# Fitting a nanobody to the helices of a bacterial sulfur carrier

An aspartate stands out at this site, offering its carboxylate beside a patch of prolines and leucines and a run of basic side chains. It belongs to the target, tRNA 2-thiouridine synthesizing protein A from Gammaproteobacteria. Every structure and binding outcome here is a computed prediction, and none comes from an assay.

Target: MDSSQLKIVTIDAIGQPCPMPLLMLKRALKANSITETKFHLISSDENSEVDILRYCQLHHLQCRFQMISDHEFHYEIAQNMQD

Starting nanobody: EVQLVESGGGLVQTGGSLRLSCTASGSTSSFYFMGWYRQVPGTQYELVAGIYSDGGILYEDSVKGRFTISRDNAKNTLYLQMNSLKPEDTGMYYCAGFDLRSDLDSWGQGTQVTVSS

Backbone model:
Amino acid sequence: MDSSQLKIVTIDAIGQPCPMPLLMLKRALKANSITETKFHLISSDENSEVDILRYCQLHHLQCRFQMISDHEFHYEIAQNMQD
Amino acid sequence: EVQLVESGGGLVQTGGSLRLSCTASGSTSSFYFMGWYRQVPGTQYELVAGIYSDGGILYEDSVKGRFTISRDNAKNTLYLQMNSLKPEDTGMYYCAGFDLRSDLDSWGQGTQVTVSS
């Protein structure tokens, strides 16, 4: 990742049922410049993967998913891979 | 603004059935997702069942095989058929709809479901 200077915005969606993690992501995307920000979303709802990945695919956003445990899921979201 | 009104809650014995209805004051076609949520006193809301605008369906693991979500678009009504009810299903049940495009969410006021042993 050659964007090591990006601002990181953390979105804590632990305890929020689907589709709230996606709604919280959308709010963060509206409040921050996509060219200057990397988003880290944390969810405890296993169904958040469906929402988050589908949204990122439709909107051409880079999204990396990692399952930490059965009830902790992490998403790293940024504009598509660049230089 | 779409208003949602739940009905069908009540007191039922373990093993019994209830059918919840959520009637919307207008078209629900703009909702990306509609769902049934429940809150056990002193806890967070949990999704019980939901349906996407494209027809995809989600169920919370503890209700799979016992609950069925369905929708009648002509009546702007969302249903939850609850079979084989257990005391742990007790809670306030809410209908909610989410319009992803406008960032609006709509919630009903809830209907109480109480399952006695």

Numbering runs sequentially along each chain rather than following an antibody scheme. Each mutant is built on and compared with the incumbent, the best design so far.

## CDR3 and the basic stretch

D103M replaces a CDR3 aspartate that forms salt bridges with target K26 and K30. The prediction is that it strengthens binding greatly, and this mutant becomes the incumbent. M103 lies against target L23, K26, R27 and K30, with a backbone hydrogen bond to R27. Binder Y32, F33 and L100 gain contacts with target P19, C18 and Y55 respectively, while binder F98 leaves L23. Lysine and arginine have long hydrocarbon stems, which probably make a good bed for methionine.

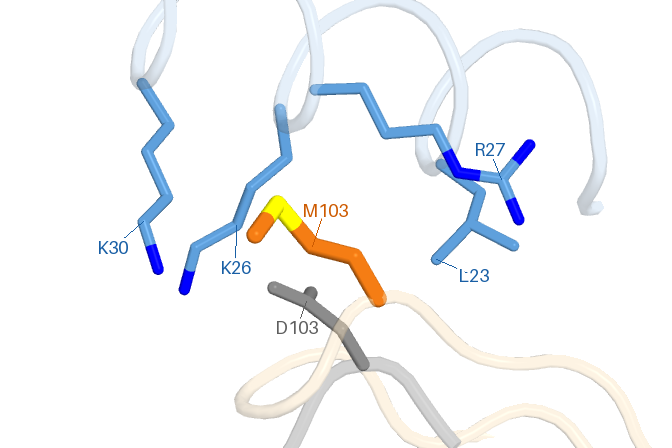
D103M, with the old side chain gray, the new one orange and target L23, K26, R27 and K30 blue. Here and below, any dashes link polar atoms that lie close in one sampled model; a bond that most other predictions lack is treated as absent in the text.

## The aromatic rings and neighbouring CDR3

Y32F/Y52F removes the hydroxyls from CDR1 and CDR2 tyrosines that both hydrogen-bond to target D51. This mutant is predicted to bind far less strongly than the incumbent. No reliable pose emerges, but phenylalanine cannot donate those bonds, so the carboxylate may be left unsatisfied.

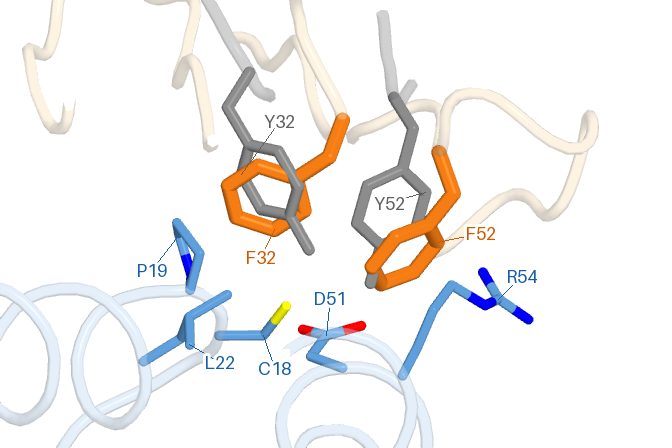
Y32F/Y52F beside target P19, L22, D51 and R54.

Y32K/M103Y changes the tyrosine on target P19, L22 and D51, plus the methionine on the basic stretch. The modelled hold is much looser, and the binder's placement is uncertain. Lysine could pair with D51, but presumably cannot reproduce a ring's packing; either edit may be responsible.

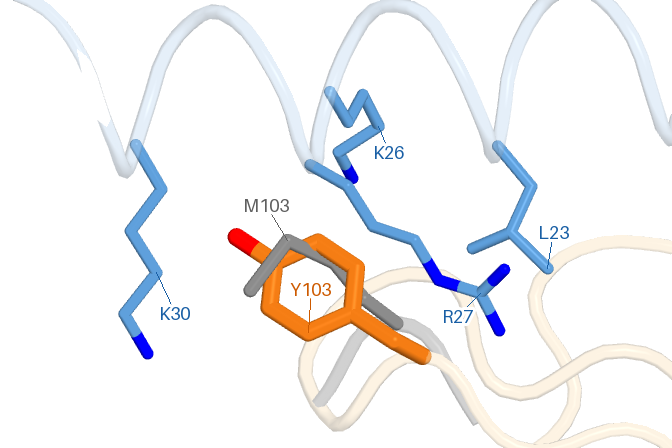
M103Y beside target L23, K26, R27 and K30.

Y32W/L100I enlarges that same tyrosine and reshapes a CDR3 leucine touching target L22, L23, K26 and Y55. The expected effect on affinity is strongly detrimental. With no trustworthy structure, crowding by tryptophan is only a possible explanation.

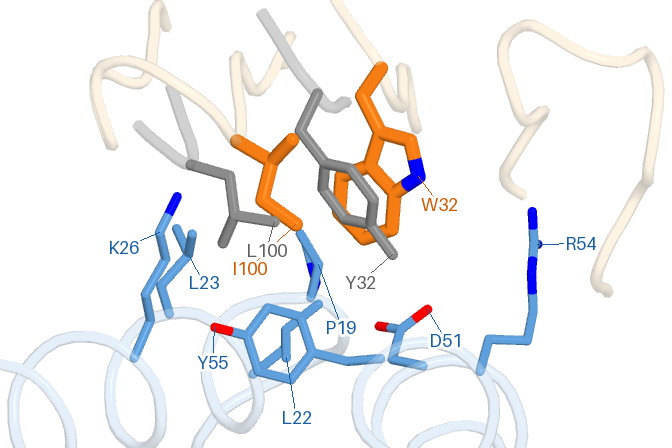
Y32W/L100I near target P19, L22, L23, K26 and D51.

R101A trims a CDR3 arginine that only grazes target K26. I expect it to leave binding about unchanged, so the incumbent stays. Alanine grazes K26 too, and binder F98 regains target L23. The long side chain apparently contributes little.

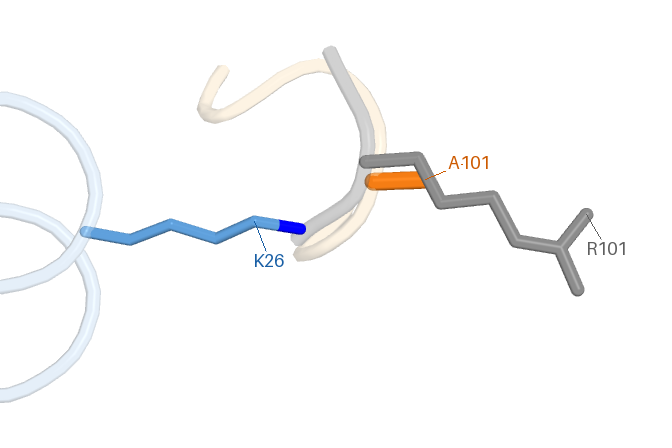
R101A next to target K26.

F33H/M103H puts histidines in place of the CDR1 ring on target C18 and P19 and the methionine on the basic stretch. Computed binding falls far below the incumbent's. The pose is unresolved, though both spots plausibly prefer something greasier than imidazole.

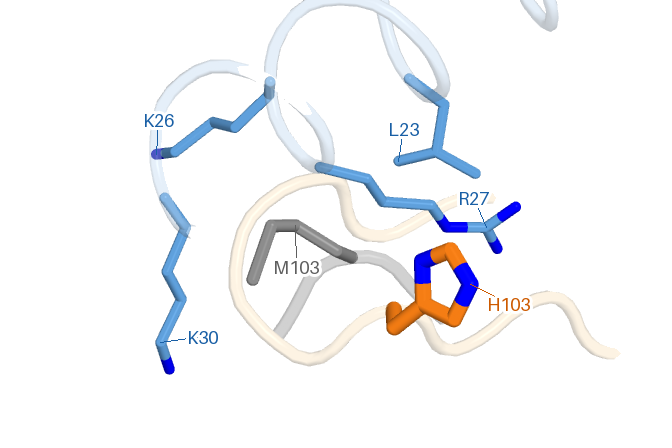
M103H laid onto the earlier pose, with target L23, K26, R27 and K30.

## The loop edges and the central patch

S53G/S102N alters serines in CDR2 and CDR3, neither in steady contact with the target. The predicted hold is tighter, and both edits carry forward. Neither new residue makes a lasting contact, although binder D105 now rests on target L23. The contacts do not really explain the gain; altered loop shape is one possibility.

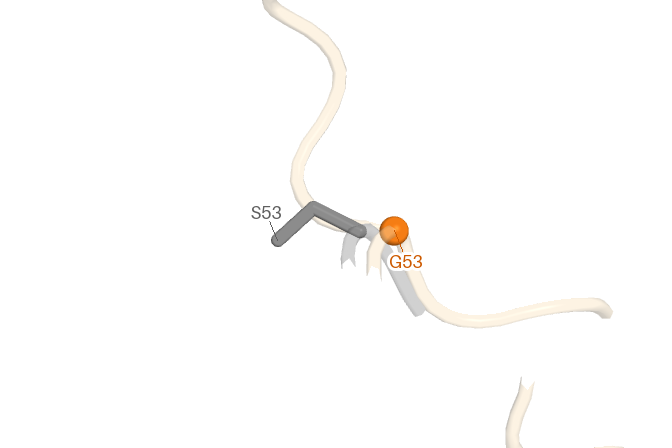
S53G, with no target residue near enough to draw.

Y32F/R101Y removes a hydroxyl bonded to target D51 and replaces the arginine skimming K26. The computed effect on affinity is severely detrimental. F32 merely brushes target K26, and Y101 finds no steady partner. Binder Y52 stops packing against D51, and binder D54 loses its salt bridge to target R54. This suggests that the Y32 hydroxyl helps position the surrounding interface, though R101Y may share the blame.

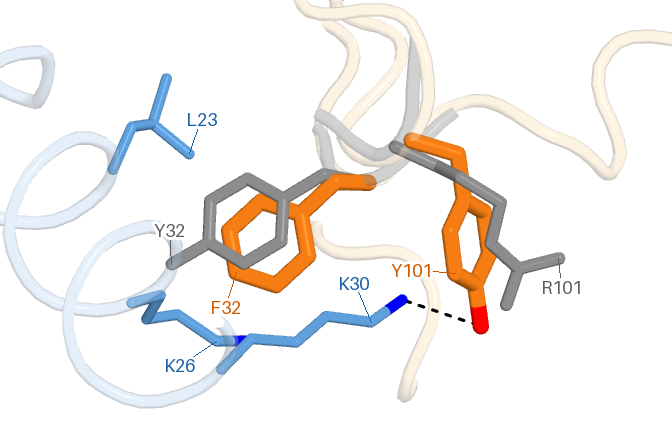
Y32F/R101Y, with the old binder laid onto the new pose near target L23, K26 and K30.

Y32R/L104R replaces the tyrosine at target D51 and a CDR3 leucine lightly touching target L23 and R27. I expect this to weaken binding sharply. No dependable pose is found. Arginine may fit the tyrosine's niche poorly, and R104 may repel R27.

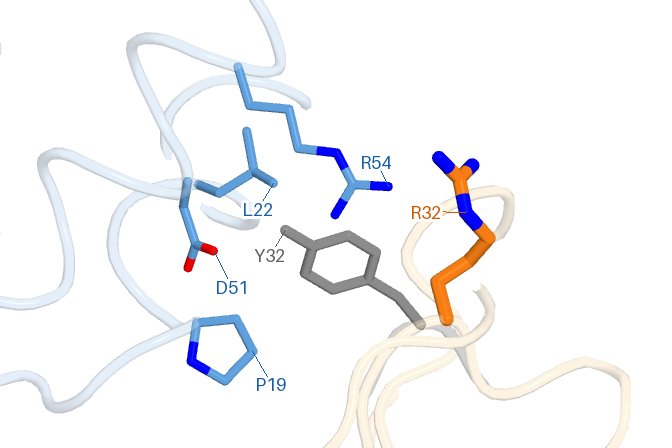
Y32R among target P19, L22, D51 and R54.

Y32W/F33D/F98I/L100F rebuilds the side chains covering target C18, P19, M20, L22 and L23. The mutant is modelled as binding far more weakly than the incumbent and cannot be placed with confidence. Putting a charge on this nonpolar patch looks costly, but the four edits cannot be separated.

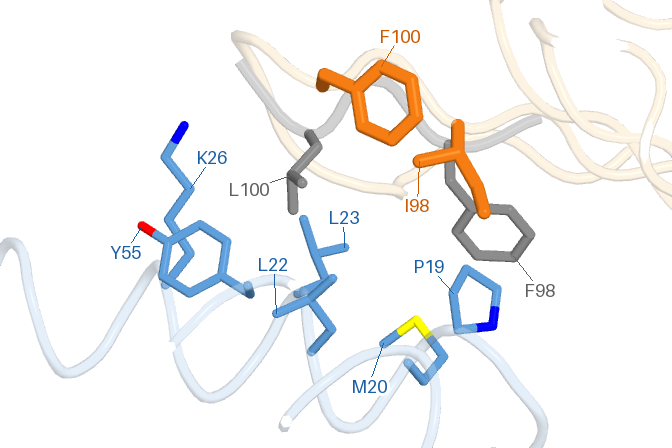
F98I/L100F laid onto the earlier pose, with target P19, M20, L22 and L23.

F33Q/G53S/D54N/M103D changes the ring on target C18 and P19, the noncontacting glycine, the aspartate paired with target R54, and the methionine on the basic stretch. The predicted grip is far looser. The geometry is uncertain; losing nonpolar packing and a salt bridge together is a plausible cause.

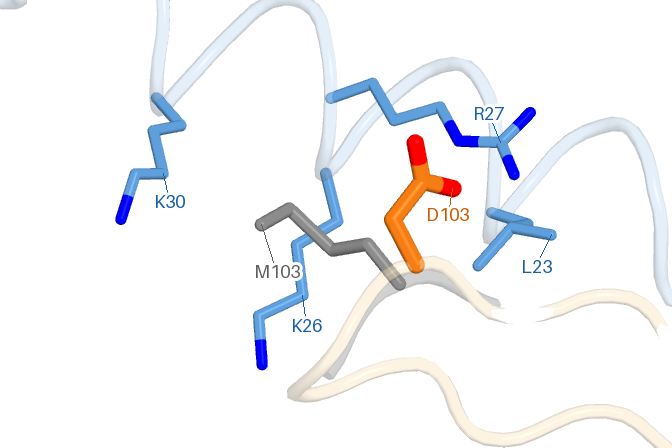
M103D laid onto the earlier pose, beside target L23, K26, R27 and K30.

S30N/G56R/L100I/R101A changes two positions without steady contacts, in CDR1 and CDR2, plus the leucine on target L22, L23, K26 and Y55 and the arginine grazing K26. The expected effect on affinity is beneficial, and all four edits enter the incumbent.

I100 keeps L22, L23 and K26 but loses Y55 and a backbone hydrogen bond to K26. A101 still grazes K26, N30 has no steady partner, and R56 sits near the like-charged target R54. These contacts offer no clear reason for the improvement. Isoleucine is tolerated here, however, which points toward tryptophan as the trouble in Y32W/L100I.

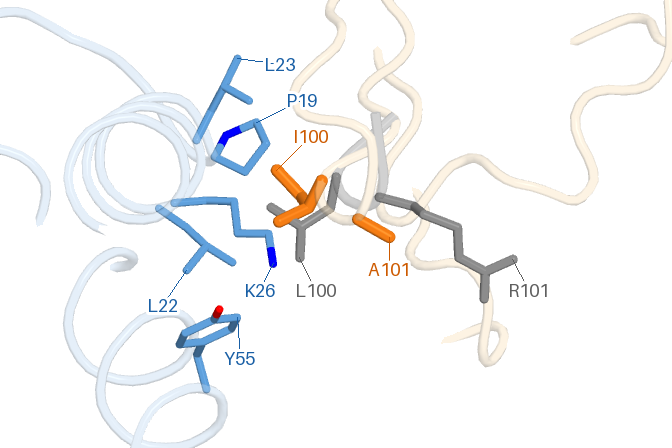
L100I/R101A near target L22, L23, K26 and Y55.

Y32N/M103W shortens the tyrosine on target P19, L22 and D51 and enlarges the methionine, now on K26, R27 and K30. The prediction is much weaker binding, with no settled pose. Asparagine can donate hydrogen bonds but probably lacks the reach, and tryptophan may be too bulky.

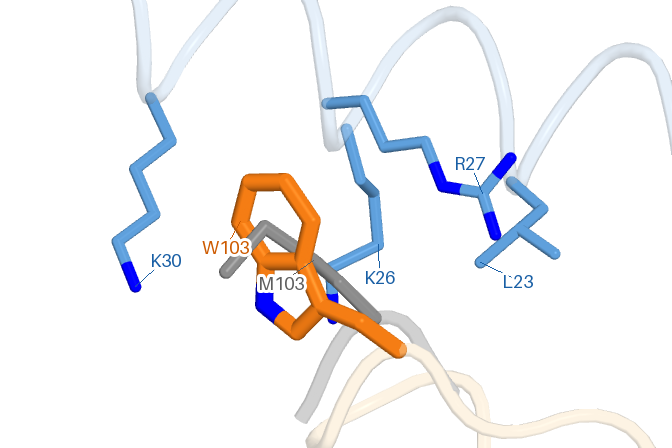
M103W beside target L23, K26, R27 and K30.

## CDR3 along the helix, with CDR2 alongside

F98I/I100F swaps the ring on target P19 and M20 with the branched chain on L22, L23 and K26. This mutant is computed to bind much less strongly than the incumbent, and it yields no credible pose. Composition is unchanged, so side-chain shape at each position seems to matter beyond hydrophobicity.

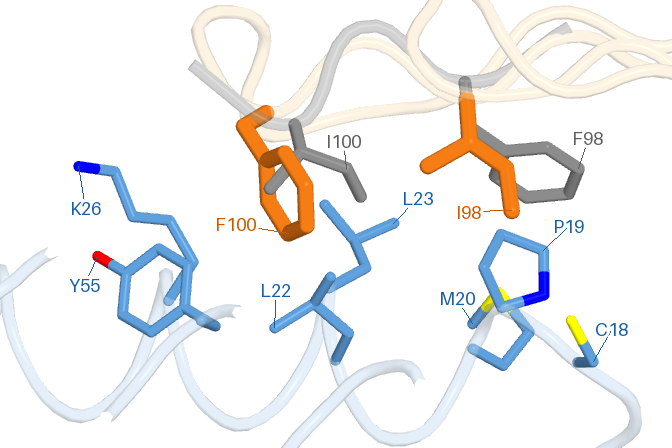
F98I/I100F laid onto the earlier pose, with target P19, M20, L22, L23 and K26.

Y52H/R56Y/L58S/F98W alters a hydrogen-bond donor to target D51, the arginine near R54, the leucine on N47 and the ring on P19 and M20. The modelled hold is far looser, and the arrangement is unclear. Histidine might fall short of D51, serine might lose packing, or tryptophan might crowd P19.

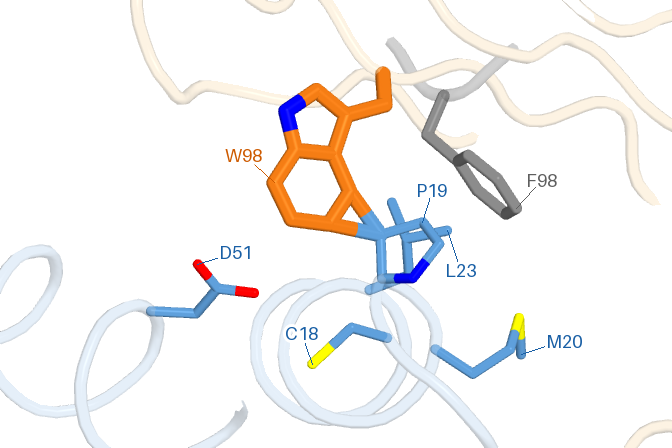
F98W near target C18, P19, M20, L23 and D51.

I100E/L104F replaces the isoleucine on target L22, L23 and K26 and the leucine skimming L23 and R27. The predicted effect on affinity is heavily detrimental. No convincing complex results; I suspect that burying glutamate against leucines costs more than nearby K26 can repay.

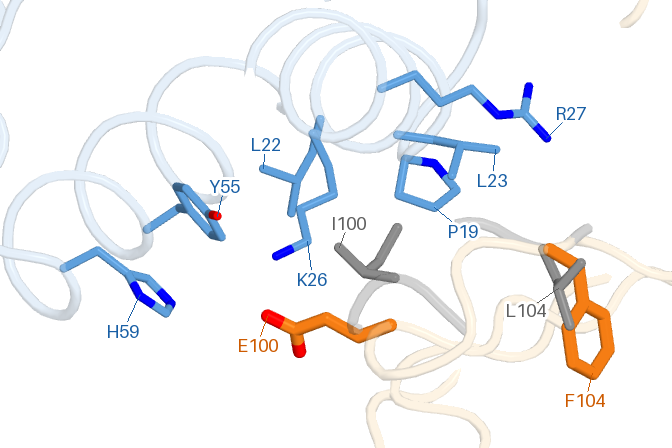
I100E/L104F laid onto the earlier pose, with target L22, L23, K26 and R27.

I100M/D105W changes that isoleucine and an aspartate that touches target L23 and forms a salt bridge with R27. I expect it to weaken binding greatly. The nanobody adopts a different pose, with M100 on target H40, I42 and H74, and W105 hydrogen-bonded to Q66 and lying against I68. The move probably reflects a poor fit at the original site.

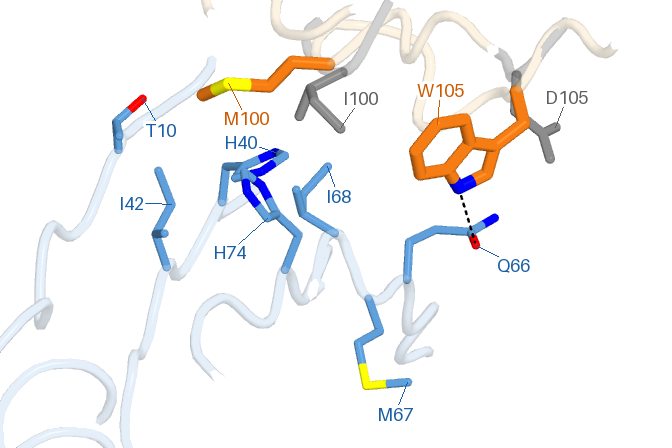
I100M/D105W, with the old binder laid onto the new pose near target H40, I42, Q66, I68 and H74.

M103D alone returns the methionine on target K26, R27 and K30 to aspartate. The mutant is predicted to bind less strongly than the incumbent. The salt bridges to K26 and K30 return, the backbone bond to R27 stays, and binder I100 and A101 gain backbone hydrogen bonds to K26. Polar groups must shed water to pair, which may explain why methionine's packing is worth more.

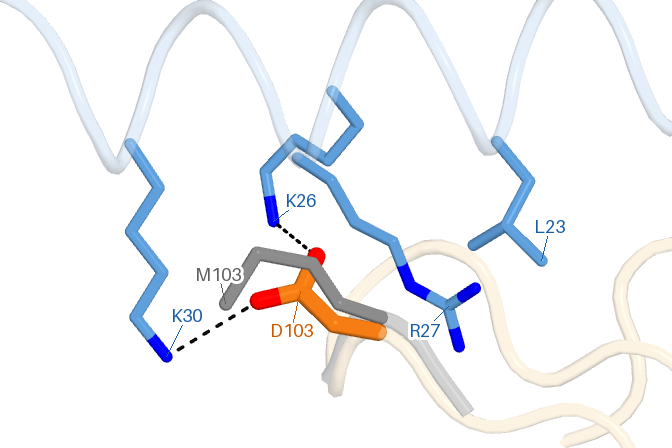
M103D beside target L23, K26, R27 and K30.

## The interface as a whole

The best design is S30N/S53G/G56R/L100I/R101A/S102N/D103M, predicted to bind far better than the starting nanobody.

Final sequence: EVQLVESGGGLVQTGGSLRLSCTASGSTSNFYFMGWYRQVPGTQYELVAGIYGDGRILYEDSVKGRFTISRDNAKNTLYLQMNSLKPEDTGMYYCAGFDIANMLDSWGQGTQVTVSS

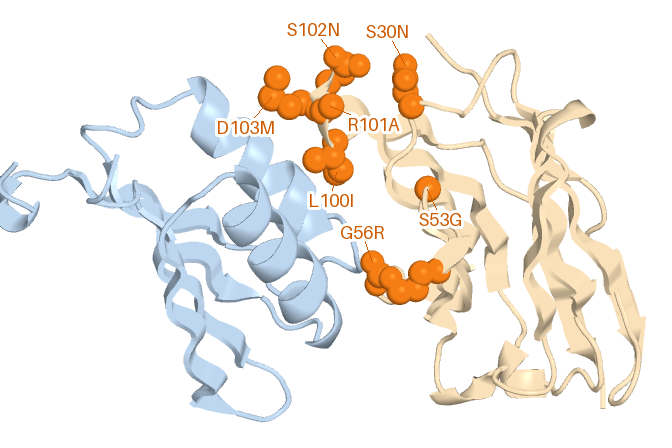
The final complex, with the target pale blue, the binder pale orange and side chains that differ from the start as orange spheres.

The predictions favor methionine at binder position 103, lying along target K26, R27 and K30. This is the firmest lesson, since single edits in both directions prefer it to aspartate. They also favor tyrosines at 32 and 52 to hydrogen-bond with target D51, phenylalanines at 33 and 98 around P19, and leucine or isoleucine at 100 against L22 and L23, although those preferences rest on combined edits.

Around that core, the favored design pairs binder D54 and D105 with target R54 and R27. Its framework Y37 and Q44, never edited, meet the target loop from G15 to C18. Position 101 can be small. The changes to avoid, as modelled, are removing the tyrosine hydroxyls, resizing the central rings and placing charge on the nonpolar patch.